# Side-chain replacements in an antibody against endoribonuclease L-PSP

The target is endoribonuclease L-PSP from Dikarya, possibly a single domain of it, and the binder is an antibody Fv. All structures and outcomes here are computed predictions, untested by experiment.

Target: MARPSYHVYPGYAAGLSEGFNYSQSVRVGDRIEASGQGGWDRETGKIPEDALEEINQAFSNLDVALKDAGGNGLSQVYRLNLYITDMATLLEPAGEAMRKWFPNHRPLLTAVGVASLALPGMRVEIEAVALDLEGDKANEG

Starting design: VH: QVQLVQSGAEVKKPGASVKVSCKAFGYTFTDRDMHWVRQAPGQGLEWVGWINIKKGTARYAQKFQGRVTMTRDTSISTAYMELSRLRSDDTAVYYCARLSKPTVPSAMDYWGQGTMVTVSS VL: DIQMTQSPSSVSASVGDRVTIACQASQSIYSFLNWYQQRPGKAPQLLIYKASSLQSGVPSRFSGSGSGTDFTLTINSLQPEDFATYYCQQSLQLPSTFGGGTKLEIK

Modelled complex:
Amino acid sequence: MARPSYHVYPGYAAGLSEGFNYSQSVRVGDRIEASGQGGWDRETGKIPEDALEEINQAFSNLDVALKDAGGNGLSQVYRLNLYITDMATLLEPAGEAMRKWFPNHRPLLTAVGVASLALPGMRVEIEAVALDLEGDKANEG
Amino acid sequence: QVQLVQSGAEVKKPGASVKVSCKAFGYTFTDRDMHWVRQAPGQGLEWVGWINIKKGTARYAQKFQGRVTMTRDTSISTAYMELSRLRSDDTAVYYCARLSKPTVPSAMDYWGQGTMVTVSS
Amino acid sequence: DIQMTQSPSSVSASVGDRVTIACQASQSIYSFLNWYQQRPGKAPQLLIYKASSLQSGVPSRFSGSGSGTDFTLTINSLQPEDFATYYCQQSLQLPSTFGGGTKLEIK
Repeated sequence: MARPSYHVYPGYAAGLSEGFNYSQSVRVGDRIEASGQGGWDRETGKIPEDALEEINQAFSNLDVALKDAGGNGLSQVYRLNLYITDMATLLEPAGEAMRKWFPNHRPLLTAVGVASLALPGMRVEIEAVALDLEGDKANEG
Repeated sequence: QVQLVQSGAEVKKPGASVKVSCKAFGYTFTDRDMHWVRQAPGQGLEWVGWINIKKGTARYAQKFQGRVTMTRDTSISTAYMELSRLRSDDTAVYYCARLSKPTVPSAMDYWGQGTMVTVSS
Repeated sequence: DIQMTQSPSSVSASVGDRVTIACQASQSIYSFLNWYQQRPGKAPQLLIYKASSLQSGVPSRFSGSGSGTDFTLTINSLQPEDFATYYCQQSLQLPSTFGGGTKLEIK
């Protein structure tokens, strides 16, 4: 049984991980899982005022979290969970972002409306599961 | 021993610019970002902005946007704040302060001694 | 932006007194709150970080408490060197914001 390895990518999120005692991603064998990523600026924590920019930033942060665990990022994602504060206004921009960030495959998607998210100004949070078979090749040891 | 040493006091006329320096000692300069904070005479602390020392990117408080520029020279471990189009209400002590951890969020654990900038006609 | 409200704006106290200073955030900042002491004519110095952790070298008569939106700095058994101005500051997000300050004066 592969033991989990936990990862925290640098920047603002490392401060959140330390402050809330959690990790940004975990690797278990070939599987990589990311904690929910919001649209925070990776240096400042600021949430973009534009909703599509926030969604794109969240996917960008998710890509970083998966790569930090030794993967190739969003291209390896097979399942997404989206948590959004206003389904009526945010689902269509989220669909646009799905086309941008997943041009070569169509991962599973669950989108759930929530009352609030953890940081001031957050409207979206995305968690993901990825499978990285190429990482085993690179980590032969 | 960590220390931040700022440039000396400046007297300027309205409309001029000032550039304050902050030289870092006792730590790897690129490992910590830096804030700039000012304090008008008899007033509280006011955040002016922040700079990522490694990347050189900066963010400013809205009231200073367009008038302030924060830079650094990593070869001499020195951060700079330049404030242009000075007004009398820019009269203040300007402080540099480093982050206690590499990332925001964190505290400002070491402060420079302050640089008095006086703007008078 | 997250607003920080500090009270009282000033307090008079005697050596040996216990003093509390309050700080309120306009929205939850969890425990991302710091306290600074500024003696007259000097730069601010970090006193407490993450709401309740004492910075190295800070006397144990200082303590911080709170989370979410409401925070307190307590000084037990005031000493002559404690007469200064105290600022809270949220560090959760930029722009970083300070409370208005509390001036602690000798009675």

Residues are numbered sequentially along each chain, and the binder's are marked VH or VL. In the starting design, CDR-H2 meets an acidic target loop. VH Trp50 rests against target Glu43 and Thr44, VH Asn52, Lys55 and Thr57 make polar contacts with that glutamate, and VH Arg59 pairs with target Asp41. In CDR-H3, VH Thr103, Val104 and Pro105 lie along target Gly11, Tyr12 and Gly15.

VH Lys101 and VL Lys50 both form salt bridges with target Glu18. VL Tyr30 and Phe32 meet target Phe20, while VL Gln27, Leu92 and Gln93 gather around target Pro120. This design is the current lead as the trials begin.

1. The VL Q93K variant is examined for binding, and the prediction is a large loss relative to the current lead. VL Gln93, in CDR-L3, lies against target Pro120 and hydrogen-bonds to the target backbone at Gly45 and Pro120. The lysine variant cannot be placed reliably, so a poor fit for positive charge here is only a guess.

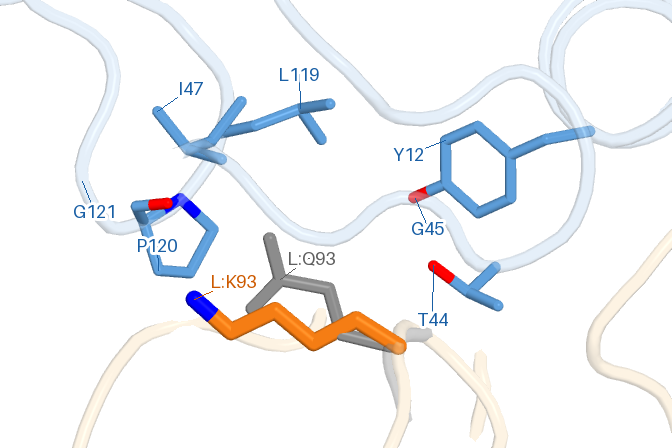
VL Q93K laid onto the earlier design's pose, with the old side chain gray, the new one orange and target residues, including Gly45 and Pro120, blue. Throughout, dashed lines are the polar contacts of just the one model drawn; the text goes by what most predictions agree on, which may be fewer bonds.

2. In silico, the VL Q93I variant's affinity is on par with the current lead, which is retained. Isoleucine gives up both hydrogen bonds but still touches target Pro120, while VH Lys55 and Val104 gain contact with target Glu43 and Thr44, respectively. The hydrogen bonds seem dispensable when packing is maintained.

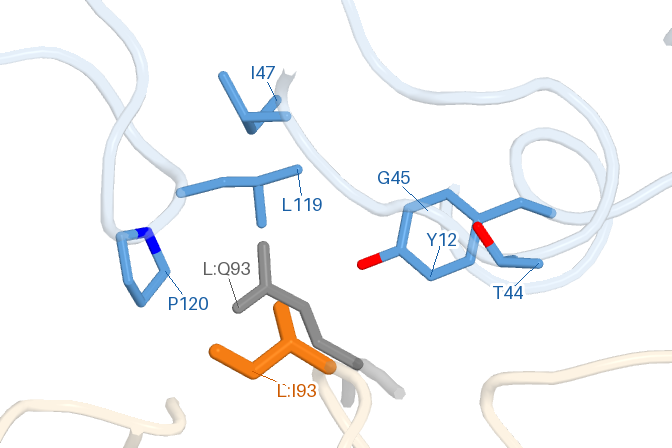
VL Q93I beside target Gly45, Leu119 and Pro120.

3. With VL Q93S, the binder is predicted to bind much less strongly than the current lead. Serine may be too short to reach target Pro120 as glutamine and isoleucine do, but there is no dependable structure to confirm this.

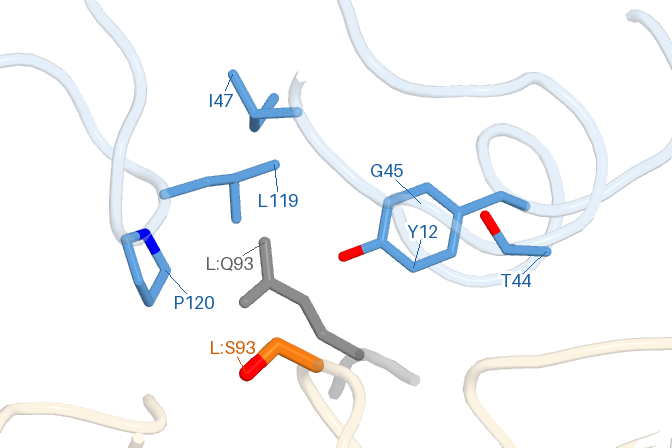
VL Q93S near target Gly45, Leu119 and Pro120.

4. For VH R59P+V104I, computed binding shows a gain, and the variant becomes the current lead. VH Pro59 keeps arginine's contact with target Thr44 but lacks its salt bridge to Asp41, and the slightly larger VH Ile104 meets target Tyr12 as valine did. VL Ile2 now reaches target Pro120, while VH Pro105 leaves target Tyr12 and VL Gln93 loses its bond to target Gly45. These contacts do not clearly explain the gain, and neither replacement can be credited alone.

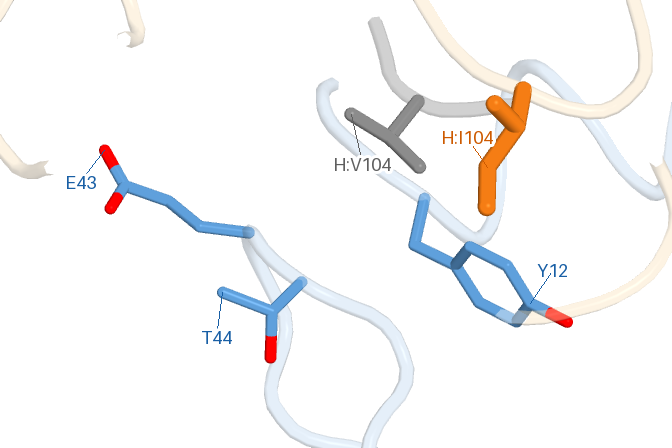
VH V104I with target Tyr12, Glu43 and Thr44.

5. The modelled affinity of VH P59R + VL Q93F declines steeply relative to the current lead. The replaced proline and glutamine touched target Thr44 and Pro120, respectively, and the new arrangement is too uncertain to read. Since arginine was accommodated in the starting design, the bulky phenylalanine is the likelier cause, though this trial does not isolate it.

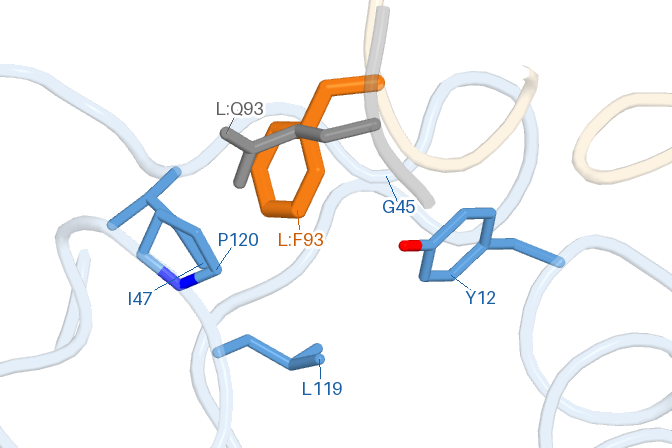
VL Q93F near target Gly45, Ile47 and Pro120.

6. Given VH P105L, the binder is expected to bind much more strongly, and this variant becomes the current lead. Proline at this CDR-H3 position touched target Gly15 and Leu16 in the previous lead, and leucine covers both plus Tyr12. VH Thr103 also gains contact with target Gly15, and the salt bridge from VL Lys50 to target Glu18, seen at the start, reappears. Glycine leaves room on a helix surface, which a branched, nonpolar leucine plausibly fills.

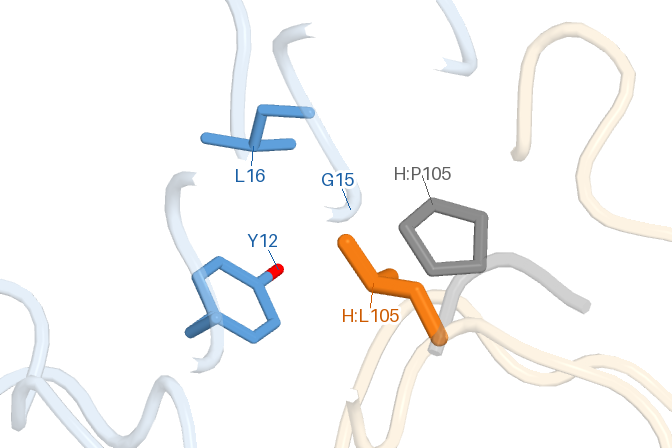
VH P105L against target Tyr12, Gly15 and Leu16.

7. When VL L92W is examined, the predicted result is a large loss of binding against the current lead. This CDR-L3 leucine contacts target Leu119 and Pro120, and its backbone hydrogen-bonds to target Tyr12. Of these, tryptophan keeps only Leu119, reaching instead to target Leu16 and Phe20. VL Gln27 and Tyr30 also lose hold of target Pro120 and Ala118, suggesting that the large ring pries VL away from that loop.

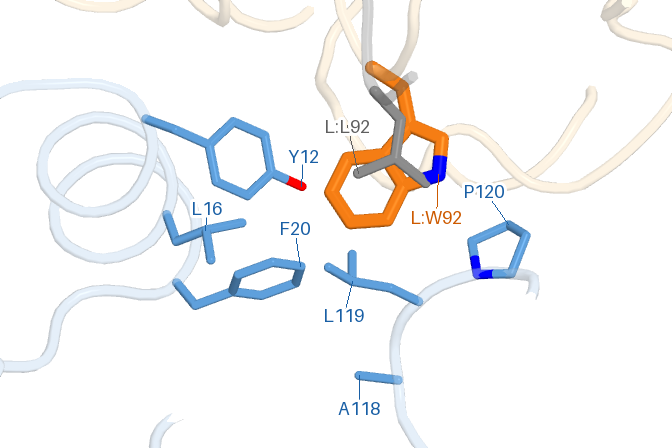
VL L92W among target Leu16, Phe20, Leu119 and Pro120.

8. In silico, the affinity of VH L105Y + VL Y30F falls far below that of the current lead. VH Tyr105 touches only target Gly15, giving up Tyr12 and Leu16, and VH Thr103 trades its hydrogen bond to target Gly11 for contact with Ala14. VL Phe30, in CDR-L1, keeps its packing but has no hydroxyl to bond with the backbone of target Ala118. Either replacement, or both, could be responsible.

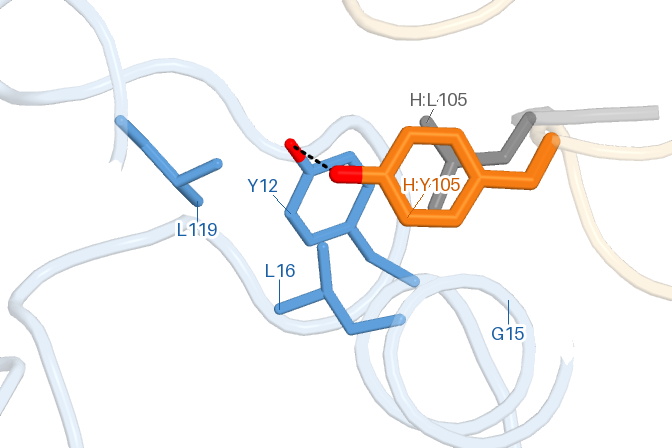
VH L105Y with target Tyr12, Gly15 and Leu16.

9. If the binder carries VH W50Q+P59N, it is predicted to bind far less strongly than the current lead. VH Gln50 finds no lasting partner where tryptophan covered target Glu43 and Thr44, and VH Asn59 only grazes the threonine that proline rested on. Together, these polar side chains appear to remove a nonpolar shelf for the target loop.

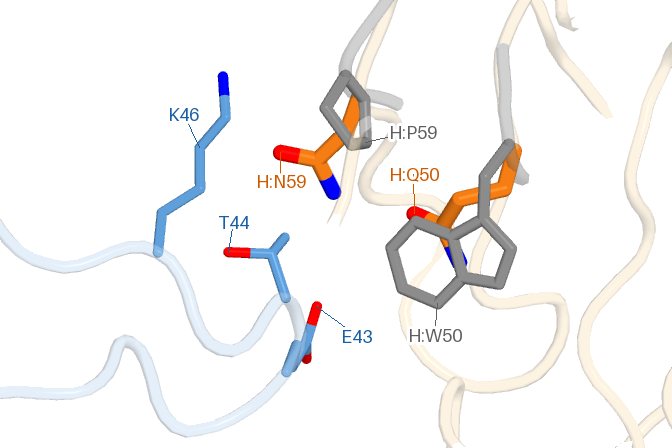
VH W50Q+P59N beside target Glu43, Thr44 and Lys46.

10. For VL L92W+Q93I, the computed result is a large loss of binding relative to the current lead. VL Ile93 keeps glutamine's contact with target Pro120, but the tryptophan again turns toward target Leu16 and Phe20, and CDR-L1 again loses packing against target Ala118 and Pro120. Trials 2 and 7 point to the tryptophan as the probable cause.

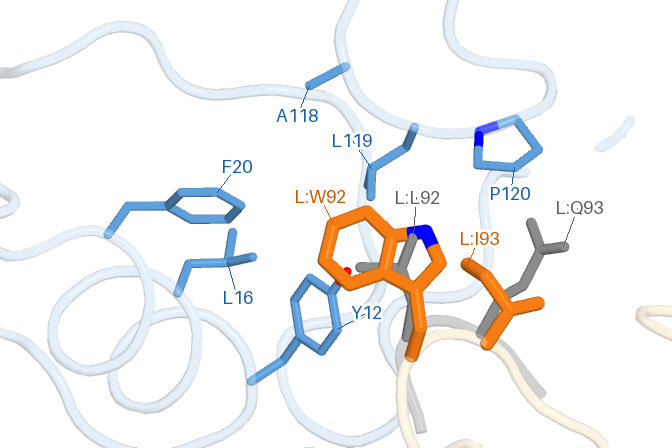
VL L92W+Q93I with target Leu16, Phe20, Ala118 and Pro120.

11. The VH L105F variant's modelled affinity drops sharply from that of the current lead. Like leucine, phenylalanine touches target Tyr12, Gly15 and Leu16, yet VH Thr103 loses its hydrogen bond to target Gly11 and VL Lys50 its salt bridge to target Glu18. The rigid ring may be too bulky to let its neighbours settle, which would also fit tyrosine in trial 8.

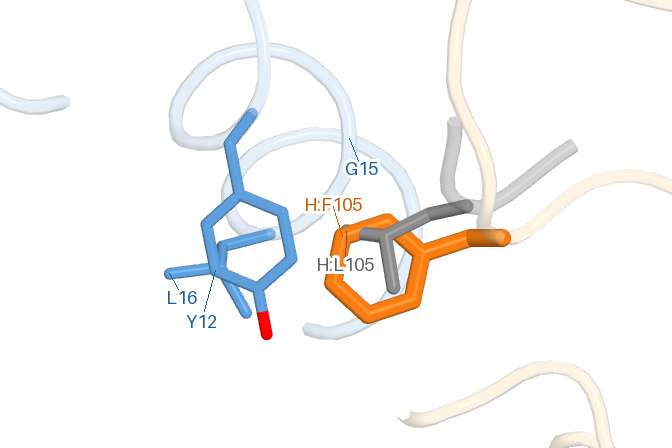
VH L105F against target Tyr12, Gly15 and Leu16.

12. With VL K50R, the binder is expected to bind about as strongly as the current lead, which stays unchanged. Arginine at this CDR-L2 position preserves the salt bridge to target Glu18 and adds some packing there. The positive charge seems to matter more than which side chain carries it.

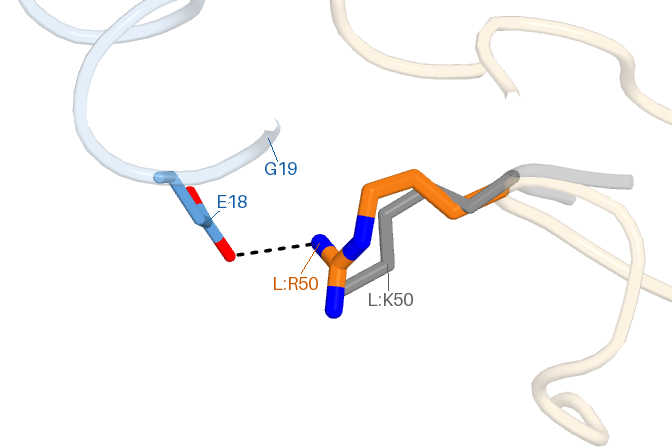
VL K50R beside target Glu18 and Gly19.

13. Examining VH I104E + VL F32Y gives a large predicted loss of binding against the current lead. VH Glu104 abandons target Tyr12 and only brushes Glu43 and Thr44, where a negative charge is probably unwelcome. VL Tyr32 keeps target Phe20 but loses Gly19. The binder shifts, losing links to target Gly11, Glu18 and Ala118, and this trial alone cannot divide the blame.

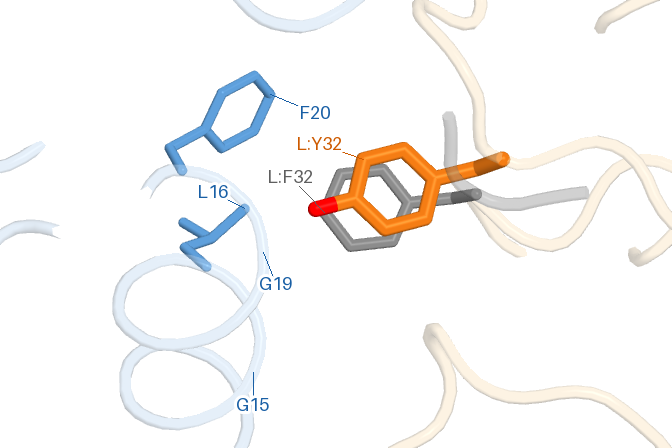
VL F32Y, from the paired replacement, near target Gly19 and Phe20.

14. In silico, the affinity of VL F32Y alone declines relative to the current lead. The CDR-L1 ring again keeps target Phe20 and loses Gly19, and the bonds from VH Thr103 to target Gly11 and VL Lys50 to target Glu18 disappear. The added hydroxyl may lack room against the helix. The loss is milder than in trial 13, suggesting that VH I104E did additional harm there.

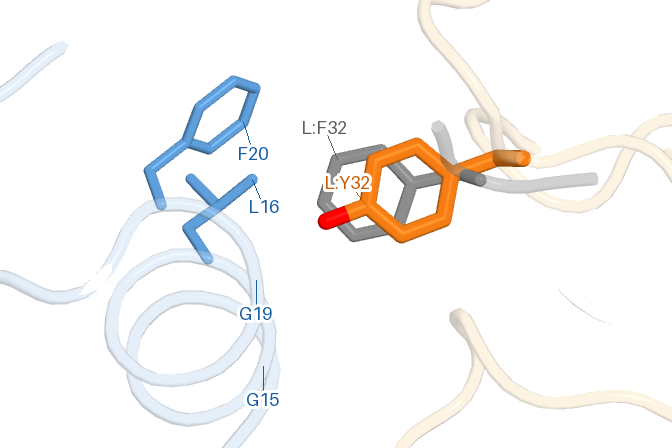
VL F32Y alone, with target Gly15, Leu16, Gly19 and Phe20.

The best design overall comes from trial 6 and carries VH R59P+V104I+P105L, with VL unchanged. It is predicted to bind far better than the starting design, and its interface is modelled with confidence.

Final design: VH: QVQLVQSGAEVKKPGASVKVSCKAFGYTFTDRDMHWVRQAPGQGLEWVGWINIKKGTAPYAQKFQGRVTMTRDTSISTAYMELSRLRSDDTAVYYCARLSKPTILSAMDYWGQGTMVTVSS VL: DIQMTQSPSSVSASVGDRVTIACQASQSIYSFLNWYQQRPGKAPQLLIYKASSLQSGVPSRFSGSGSGTDFTLTINSLQPEDFATYYCQQSLQLPSTFGGGTKLEIK

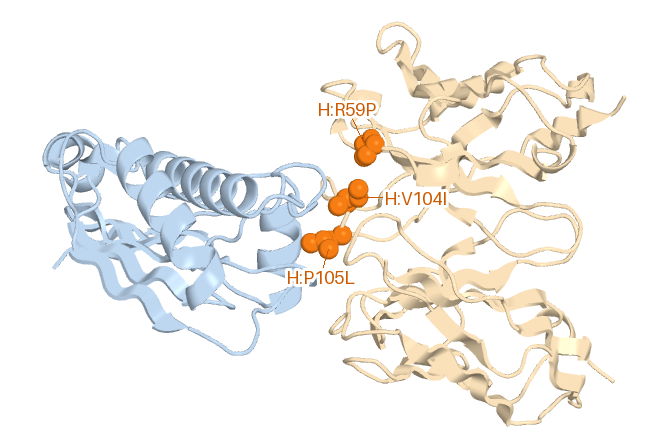
The final complex, with the target pale blue, the binder pale orange and the side chains of VH R59P+V104I+P105L as orange spheres.

Along the target helix from Tyr12 to Phe20, the predictions favor closely fitting nonpolar side chains: most clearly leucine at VH 105, alongside isoleucine at VH 104 and phenylalanine at VL 32. The favored design meets target Glu18 with positive charges, from VH Lys101 and either lysine or arginine at VL 50. It holds target Glu43 and Thr44 with VH Trp50 and Pro59, supported by VH Asn52 and Lys55. At the target loop from Ala118 to Pro120, the predictions favor keeping VL Tyr30 and Leu92, with a medium-sized, uncharged side chain at VL 93. They disfavor aromatic rings at VH 105, tryptophan at VL 92, tyrosine at VL 32, lysine or serine at VL 93, and probably an acid at VH 104.